# Antibody substitutions against a DUF5678 domain-containing protein

Target sequence: MAKDDENYSAYLTANLERFKGKWVVLCDKQITASGKDVIEIVSETRMKYPDKNFLLARVSEEGAMIF

Starting antibody Fv, with each chain numbered sequentially: VH: QVHLVQSGAEVKEPGSSVTVSCKASGGTFRSYVVSWVRQAPGQGLEWMGGILPSRGTTTSAQRFQGRVTFTADESTTTVYMDLSSLRSDDTAVYYCARELLIIIKGGGFYEVSFFDSWGQGTLVTVSS VL: EIVMTQSPATLSLSSGERATLSCRASRSIGTGLAWYQQKPGQAPRLLIYDASIRATGFSARFAGSGSGTEFTLTISSLQSEDSAIYYCQQDYQPPPYTFGQGTKVEIK

Backbone model:
Amino acid sequence: MAKDDENYSAYLTANLERFKGKWVVLCDKQITASGKDVIEIVSETRMKYPDKNFLLARVSEEGAMIF
Amino acid sequence: QVHLVQSGAEVKEPGSSVTVSCKASGGTFRSYVVSWVRQAPGQGLEWMGGILPSRGTTTSAQRFQGRVTFTADESTTTVYMDLSSLRSDDTAVYYCARELLIIIKGGGFYEVSFFDSWGQGTLVTVSS
Amino acid sequence: EIVMTQSPATLSLSSGERATLSCRASRSIGTGLAWYQQKPGQAPRLLIYDASIRATGFSARFAGSGSGTEFTLTISSLQSEDSAIYYCQQDYQPPPYTFGQGTKVEIK
Repeated sequence: MAKDDENYSAYLTANLERFKGKWVVLCDKQITASGKDVIEIVSETRMKYPDKNFLLARVSEEGAMIF
Repeated sequence: QVHLVQSGAEVKEPGSSVTVSCKASGGTFRSYVVSWVRQAPGQGLEWMGGILPSRGTTTSAQRFQGRVTFTADESTTTVYMDLSSLRSDDTAVYYCARELLIIIKGGGFYEVSFFDSWGQGTLVTVSS
Repeated sequence: EIVMTQSPATLSLSSGERATLSCRASRSIGTGLAWYQQKPGQAPRLLIYDASIRATGFSARFAGSGSGTEFTLTISSLQSEDSAIYYCQQDYQPPPYTFGQGTKVEIK
């Protein structure tokens, strides 16, 4: 599986209802950031978790896509 | 296209503290990290840390941990660096700089970051 | 921490000559490298990002190249206004951001 297997699995089982139309970031199998401004949440993730892999996804109105 | 204007030069006694301000105009403020980089006389550039104003998130270089604090005031589009317990080797020009981050998609995510705008610098002299 | 090492420390050349500045990373950083120009009494100014993309306002005489661990900044016909210190900086795994120690370019 890809290097983000744990985060991808957590993403697939998460309740994403409150994140429709937003970006989400997962680190250590948890949603750790969300928002409409991808620059903002990626910047914050890099500051808080400099040595960790993260998964970035866009949650659409119909579902989520991983970018 | 963002313009950064810093507060004026300071002369400080050892053991005291200094606050340097950095006011942004003419561009996007809240969504971009503002970093602080200092340069001692005749020396190179040293990253100190930074702040993401919209979220209040900060980070600092390990050597300044416990001595530096970054804050932001979104209403005045100003960030502040507070450095405490000053000593003579803190004599330097202190710069604020905006980090521009570009996300490129092409089979995966790829980000590029750099300091695209710099303040004019603030000389802080620590003398005895 | 990624260490950036620049060479030479000082490059002293005549006007019109080609200047070649080197920057080496302690580990592979892909193309995650920026170059800055700093003139006396001034703030650094972004010159190149992503190893080879020139910032607005700089002449095509400035060219960046390289990937991985070895990077080069070339000034094809040195002009008097190019006298400055040039810094490389990795953007592969910030924070922390790390800079090279600088290369001073002088006109004889």

Every structure, and every gain, loss or lack of change described here, was computed rather than measured.

## Step 1: Heavy-chain I103M

The binder bearing heavy-chain I103M was predicted to perform like the starting antibody, which remained the working design. In CDR-H3, the isoleucine had packed against V38 and I39 of the target helix, whereas methionine only grazed I39. Heavy-chain S31 meanwhile gained packing against target E40, and the reduced hydrophobic contact at position 103 appeared tolerable.

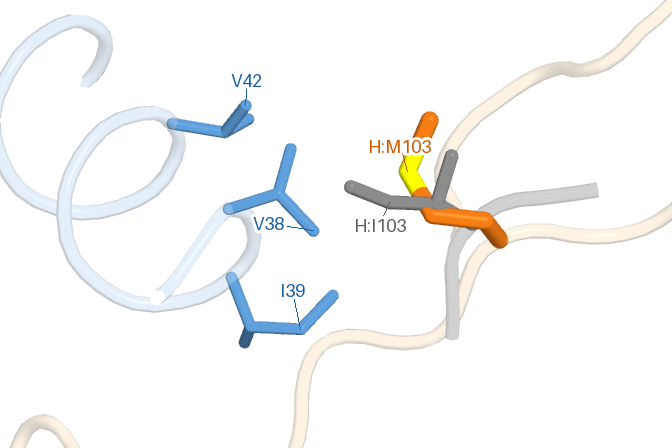
Heavy-chain I103M beside target V38, I39 and V42, with the old side chain gray, the new one orange and target residues blue. Only one of the repeated predictions is pictured each time, with dashes for its possible hydrogen bonds; the text goes by what most predictions agree on, which may be fewer bonds.

## Step 2: Light-chain Y97Q

With light-chain Y97Q, predicted binding stayed about where it was, and the substitution was not kept. This CDR-L3 tyrosine had only brushed target R46, so there was probably little to lose when glutamine made no stable contact. The backbone of light-chain D91 gained a hydrogen bond to R46.

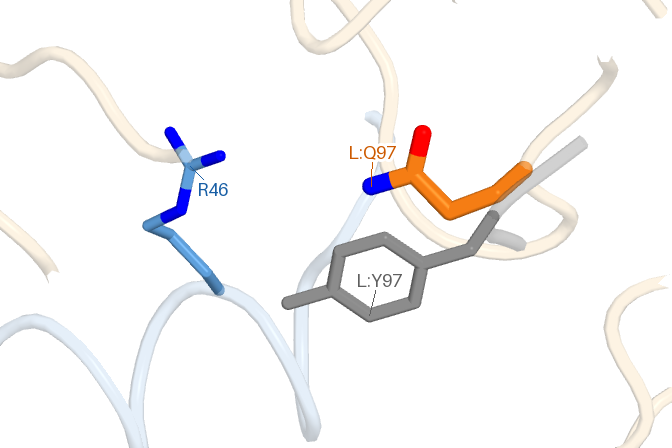
Light-chain Y97Q beside target R46.

## Step 3: Light-chain Y92R

Light-chain Y92R improved predicted binding and entered the working design. The contacts did not explain why. The CDR-L3 tyrosine had made no stable contact, and arginine placed a positive charge near target R46, normally an unfavorable pairing. Light-chain P95 also lost its packing on target M47. The backbone hydrogen bond from light-chain D91 to R46 appeared again, but it had brought no benefit in step 2.

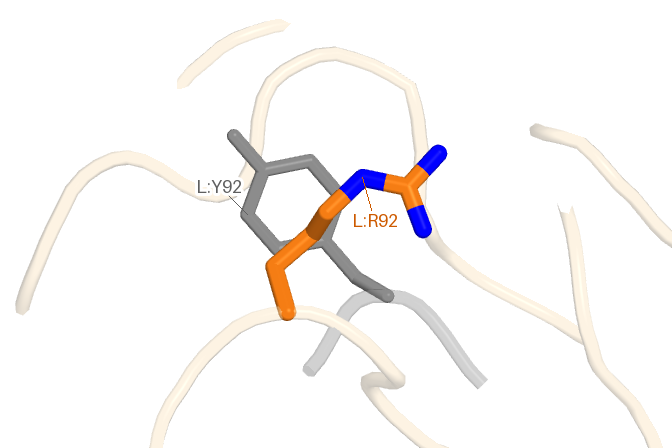
Light-chain Y92R, with no target residue near enough to be drawn.

## Step 4: Heavy-chain I51Y, L101H and G107Y

The binder bearing heavy-chain I51Y, L101H and G107Y was predicted to fall far short of the working design and was discarded. It could not be placed reliably on the target. Previously, heavy-chain I51 in CDR-H2 had grazed target M47, while in CDR-H3 L101 had packed against target I39 and V42 and G107 had made no stable contact. Polar histidine may have suited that hydrophobic patch poorly, but the three effects could not be separated.

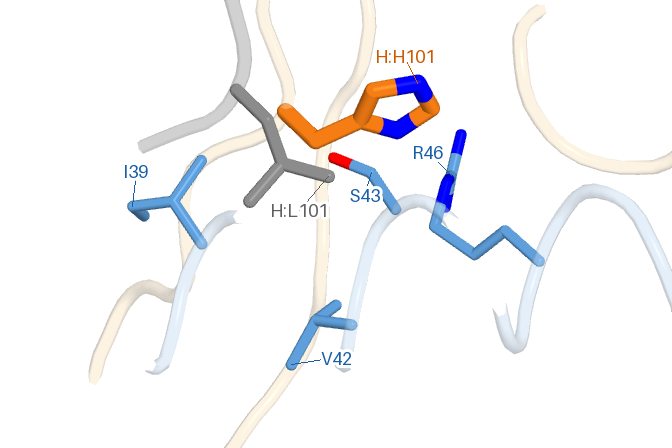
Heavy-chain L101H, overlaid on the earlier pose, with target I39, V42, S43 and R46.

## Step 5: Heavy-chain E111S and light-chain P94G

With heavy-chain E111S and light-chain P94G, predicted binding got better, and both were carried forward. Heavy-chain E111 in CDR-H3 had formed a salt bridge with target R46. Serine instead hydrogen-bonded to R46 through both backbone and side chain, and packed on target F54. Light-chain P94 had packed on target D51, whereas glycine only skimmed target R46 and P50.

The neighboring CDR-L3 residues became more engaged. Light-chain D91 formed a salt bridge with target R46, light-chain R92 formed one with target D51, and light-chain Q93 made a backbone-to-backbone hydrogen bond with D51. Smaller side chains and a more flexible loop may have allowed this network to form, outweighing packing lost at heavy-chain L52 and I103. Neither substitution could be credited alone.

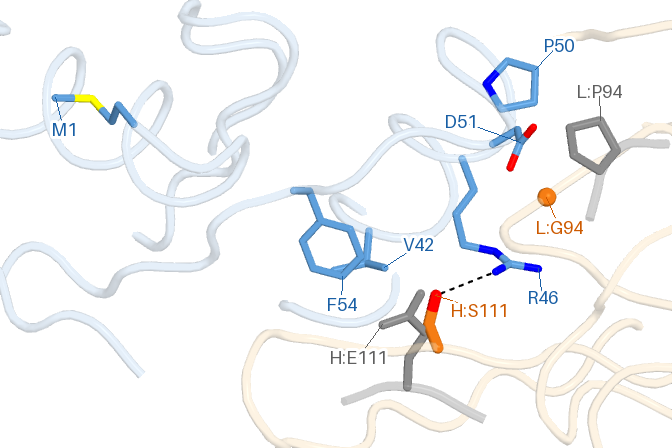
Heavy-chain E111S and light-chain P94G with target R46, P50, D51 and F54.

## Step 6: Heavy-chain L52I and L101M

Heavy-chain L52I with L101M greatly weakened predicted binding, and neither was kept. In CDR-H2, L52 had packed on target E40 and E44, whereas isoleucine lay against target S43, E44 and M47. Methionine at position 101 kept the leucine's packing on target I39 and V42 but lost that on R46. Elsewhere, heavy-chain R55 lost its salt bridge to target E40, and heavy-chain Y32 and T57 lost packing on target I39 and M47, respectively. Heavy-chain I103 regained target V38 and I39, apparently without compensating.

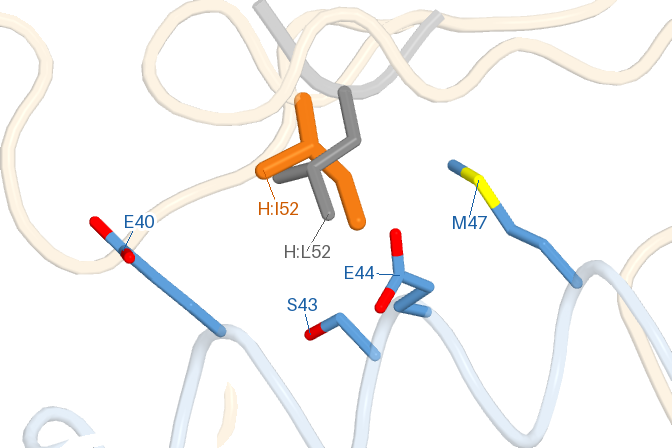
Heavy-chain L52I with target E40, S43, E44 and M47.

## Step 7: Heavy-chain L52I

The binder bearing heavy-chain L52I alone was also predicted to perform far below the working design and was rejected. Isoleucine made the same shift away from target E40, and again heavy-chain R55 lost its salt bridge to E40 and heavy-chain Y32 its packing on target I39. This substitution was therefore sufficient for a large loss. Isoleucine is the size of leucine but branches closer to the backbone, which suggested that exact shape mattered here for seating the neighboring residues on the helix.

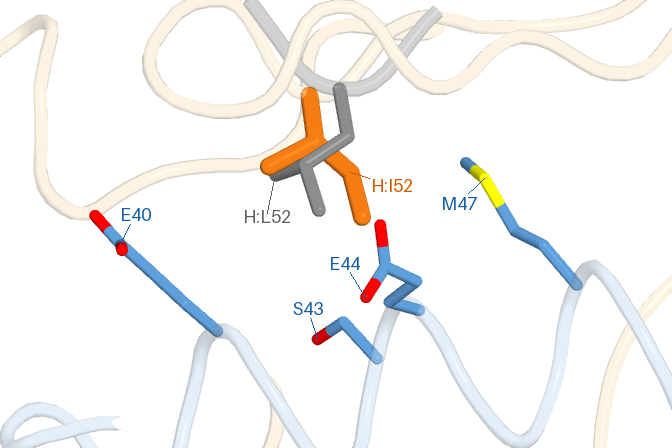
Heavy-chain L52I as a single substitution, with target E40, S43, E44 and M47.

## Step 8: Heavy-chain S31N, L100N and K105R

With heavy-chain S31N, L100N and K105R, predicted binding improved, and all three joined the working design. In CDR-H1, asparagine kept the serine's hydrogen bond to target D37 and added packing on target D37 and E40. In CDR-H3, position 100 went from no stable contact to grazing target I39, and position 105 stayed out of contact.

Heavy-chain L101 traded packing on target R46 for S43. Heavy-chain F109 gained a backbone-to-backbone hydrogen bond with target F54, and light-chain Q93 a hydrogen bond to target N53. The gain may have come from several small adjustments, with no one substitution shown to be responsible.

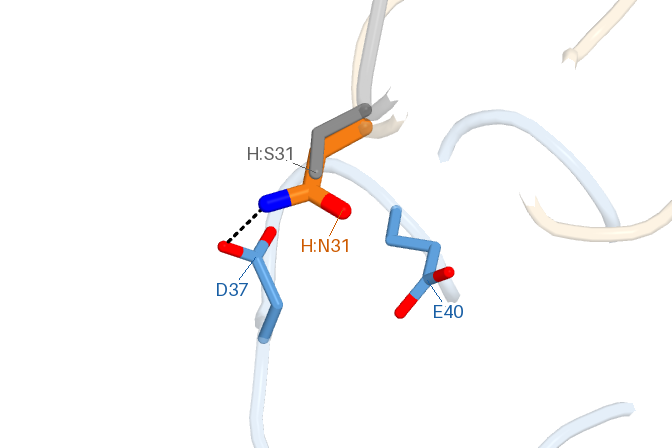
Heavy-chain S31N with target D37 and E40.

## Step 9: Heavy-chain L52W and S111D, and light-chain Q93K

Heavy-chain L52W and S111D with light-chain Q93K sharply weakened predicted binding and were dropped. No dependable model of the complex emerged. Each replaced residue had been engaged: heavy-chain L52 with target E40 and E44, heavy-chain S111 with target R46 and F54, and light-chain Q93 with target D51 and N53. Tryptophan was plausibly too bulky for a position sensitive even to isoleucine, although either new charge could also have contributed.

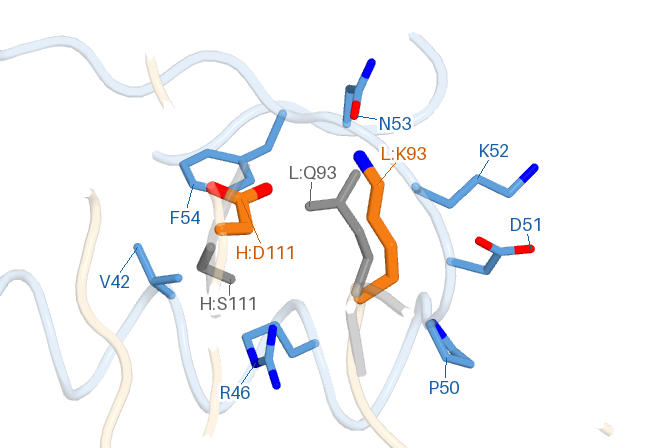
Light-chain Q93K and heavy-chain S111D, overlaid on the earlier pose, with target R46, D51, N53 and F54.

## Step 10: Heavy-chain N31S, and light-chain R92Y and G94P

The binder bearing the reversions heavy-chain N31S and light-chain R92Y and G94P was predicted to perform much worse than the working design, which was retained. Serine still hydrogen-bonded to target D37 but no longer packed on it. Tyrosine lost the arginine's salt bridge and packing with target D51, and proline pressed on target P50, which glycine had only grazed. The salt bridge between heavy-chain E99 and target R46 also disappeared. The result supported the three earlier choices as a group.

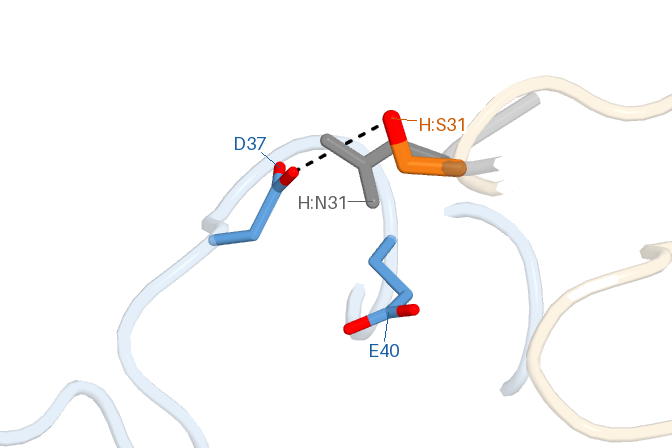
Heavy-chain N31S with target D37 and E40.

## Step 11: Light-chain Y97D

With light-chain Y97D, predicted binding got worse, and tyrosine was kept. By this stage Y97 hydrogen-bonded to target R46. Aspartate, despite its complementary charge, made no stable contact and was probably too short to reach. Light-chain R92 also lost packing on target D51. The contrast with step 2 could have reflected either the different replacement or the tyrosine's closer engagement.

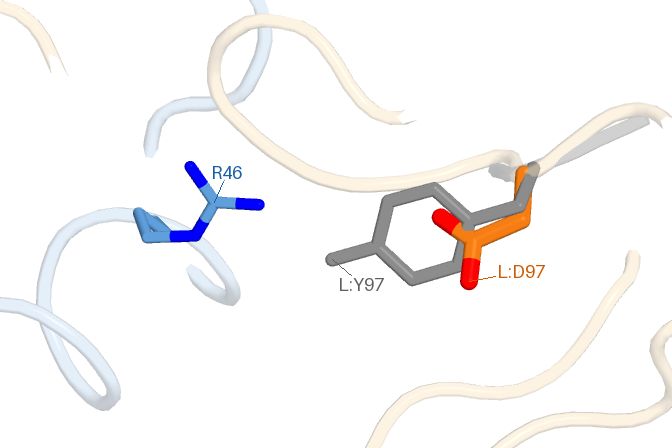
Light-chain Y97D beside target R46.

## Step 12: Heavy-chain G107Y and G108I

Heavy-chain G107Y with G108I had little effect on predicted binding and was not adopted. Both CDR-H3 glycines had skimmed target D4, and G108 also target F54. Tyrosine only brushed target M1 and D4, while isoleucine packed on target D4 and N53. That gain may have been offset by losing the backbone hydrogen bond between heavy-chain F109 and target F54. The tolerance of tyrosine here hinted that the other substitutions caused the loss in step 4, although the background differed.

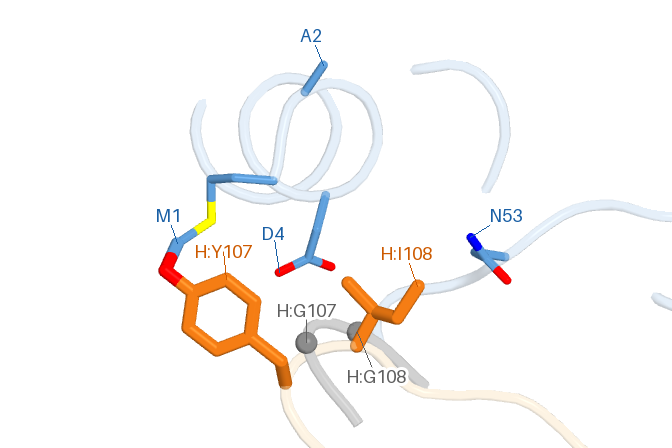
Heavy-chain G107Y and G108I with target M1, A2, D4 and N53.

## Step 13: Heavy-chain R30G, T57K and F109W

The binder bearing heavy-chain R30G, T57K and F109W was predicted to perform about like the working design, which stayed unchanged. R30 in CDR-H1 had only grazed target E40, so glycine gave up little. In CDR-H2, lysine kept the threonine's packing on target M47 and K48 but lost its contacts with E44. Tryptophan covered target F54, L55 and L56 as phenylalanine had, though without the backbone hydrogen bond. This strand seemed to accept either aromatic side chain.

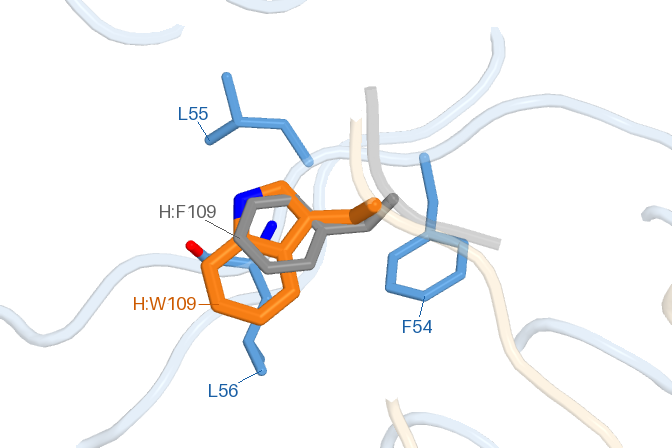
Heavy-chain F109W with target F54, L55 and L56.

## Step 14: Heavy-chain S54G and R55K, and light-chain R92N

With heavy-chain S54G and R55K and light-chain R92N, predicted binding declined, and the set was rejected. In CDR-H2, glycine lost the serine's hydrogen bond to target E40. Lysine still reached the backbone of target S34 but formed a salt bridge only with target E44, whereas arginine, with its broad guanidinium group, had bridged both E40 and E44. Asparagine gave up the salt bridge to target D51. Heavy-chain R30 gained one with target E40, but heavy-chain E99 lost its own with target R46. The net loss of polar contacts probably explained the decline.

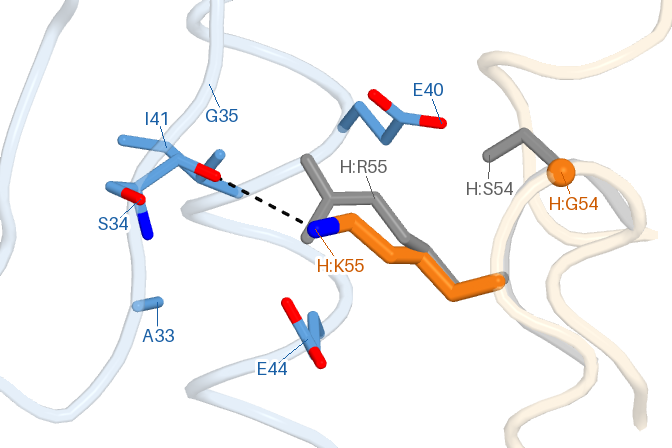
Heavy-chain S54G and R55K with target S34, E40 and E44.

## Step 15: Heavy-chain N100E and S113G

Heavy-chain N100E with S113G severely weakened predicted binding, and neither was kept. The variant had no reliable position on the target. In CDR-H3, N100 had grazed target I39 and S113 had hydrogen-bonded to target R46. A charge beside the hydrophobic I39, loss of the serine hydroxyl, or a change in loop shape could each have been responsible.

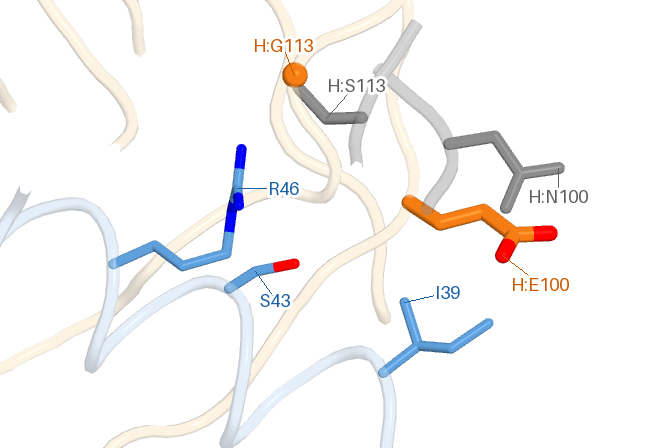
Heavy-chain N100E and S113G, overlaid on the earlier pose, with target I39, S43 and R46.

## Step 16: Heavy-chain R55T, and light-chain Q93Y and G94E

The binder bearing heavy-chain R55T and light-chain Q93Y and G94E was predicted to fall well below the working design and was discarded. Short, uncharged threonine merely packed on target E44, losing both of the arginine's salt bridges and its hydrogen bond to target S34. Neither new light-chain residue made a stable contact, so the hydrogen bonds from light-chain Q93 to target D51 and N53 also vanished. Weakening two separate regions probably accounted for the size of the loss.

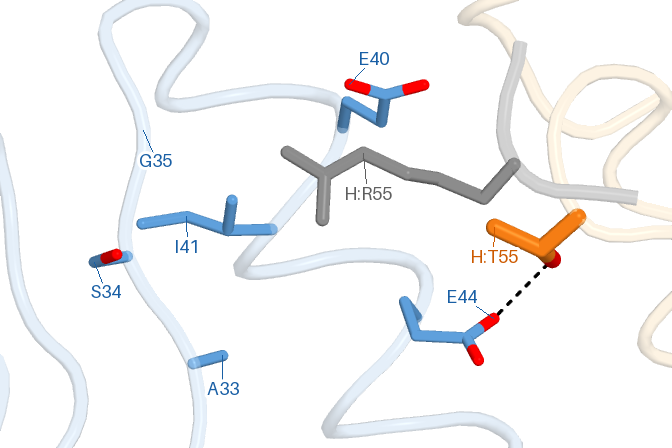
Heavy-chain R55T with target S34, E40 and E44.

## The resulting design

The best design was the one reached in step 8, carrying heavy-chain S31N, L100N, K105R and E111S and light-chain Y92R and P94G. Its interface was modelled with confidence, and it was predicted to bind far better than the starting antibody.

Final sequence: VH: QVHLVQSGAEVKEPGSSVTVSCKASGGTFRNYVVSWVRQAPGQGLEWMGGILPSRGTTTSAQRFQGRVTFTADESTTTVYMDLSSLRSDDTAVYYCARENLIIIRGGGFYSVSFFDSWGQGTLVTVSS VL: EIVMTQSPATLSLSSGERATLSCRASRSIGTGLAWYQQKPGQAPRLLIYDASIRATGFSARFAGSGSGTEFTLTISSLQSEDSAIYYCQQDRQGPPYTFGQGTKVEIK

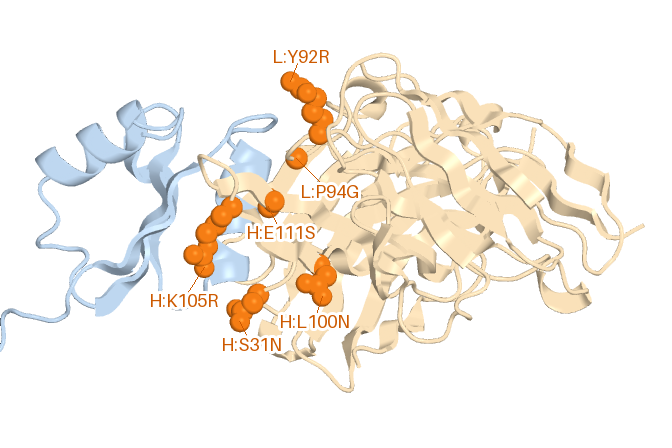
The final complex, with the target pale blue, the binder pale orange and side chains that differ from the start shown as orange spheres.

## What the target wants from a binder

Along the acidic face of the target helix, the predictions favored heavy-chain R55 spanning target E40 and E44, supported by hydrogen bonds from heavy-chain S54 to E40 and heavy-chain N31 to target D37. Leucine at heavy-chain position 52 was the most clearly isolated preference. Nearby, target I39 and V42 were covered by hydrophobic heavy-chain L101, and the target strand from F54 to L56 by an aromatic residue at heavy-chain position 109.

Target R46 was the polar hub, held by salt bridges from heavy-chain E99 and light-chain D91 and by hydrogen bonds from heavy-chain S111 and S113 and light-chain Y97. At the adjoining target loop around D51, the models favored a positive light-chain R92, a hydrogen-bonding Q93 and a flexible G94, though much of this evidence came from combined substitutions.

The predictions argued against reshaping heavy-chain L52, giving up the salt bridge between heavy-chain R55 and target E40, or assuming that any added acid near target R46 would help. Changes tried at heavy-chain positions 30, 57, 103, 107 and 108 were tolerated in at least one variant but brought no predicted gain.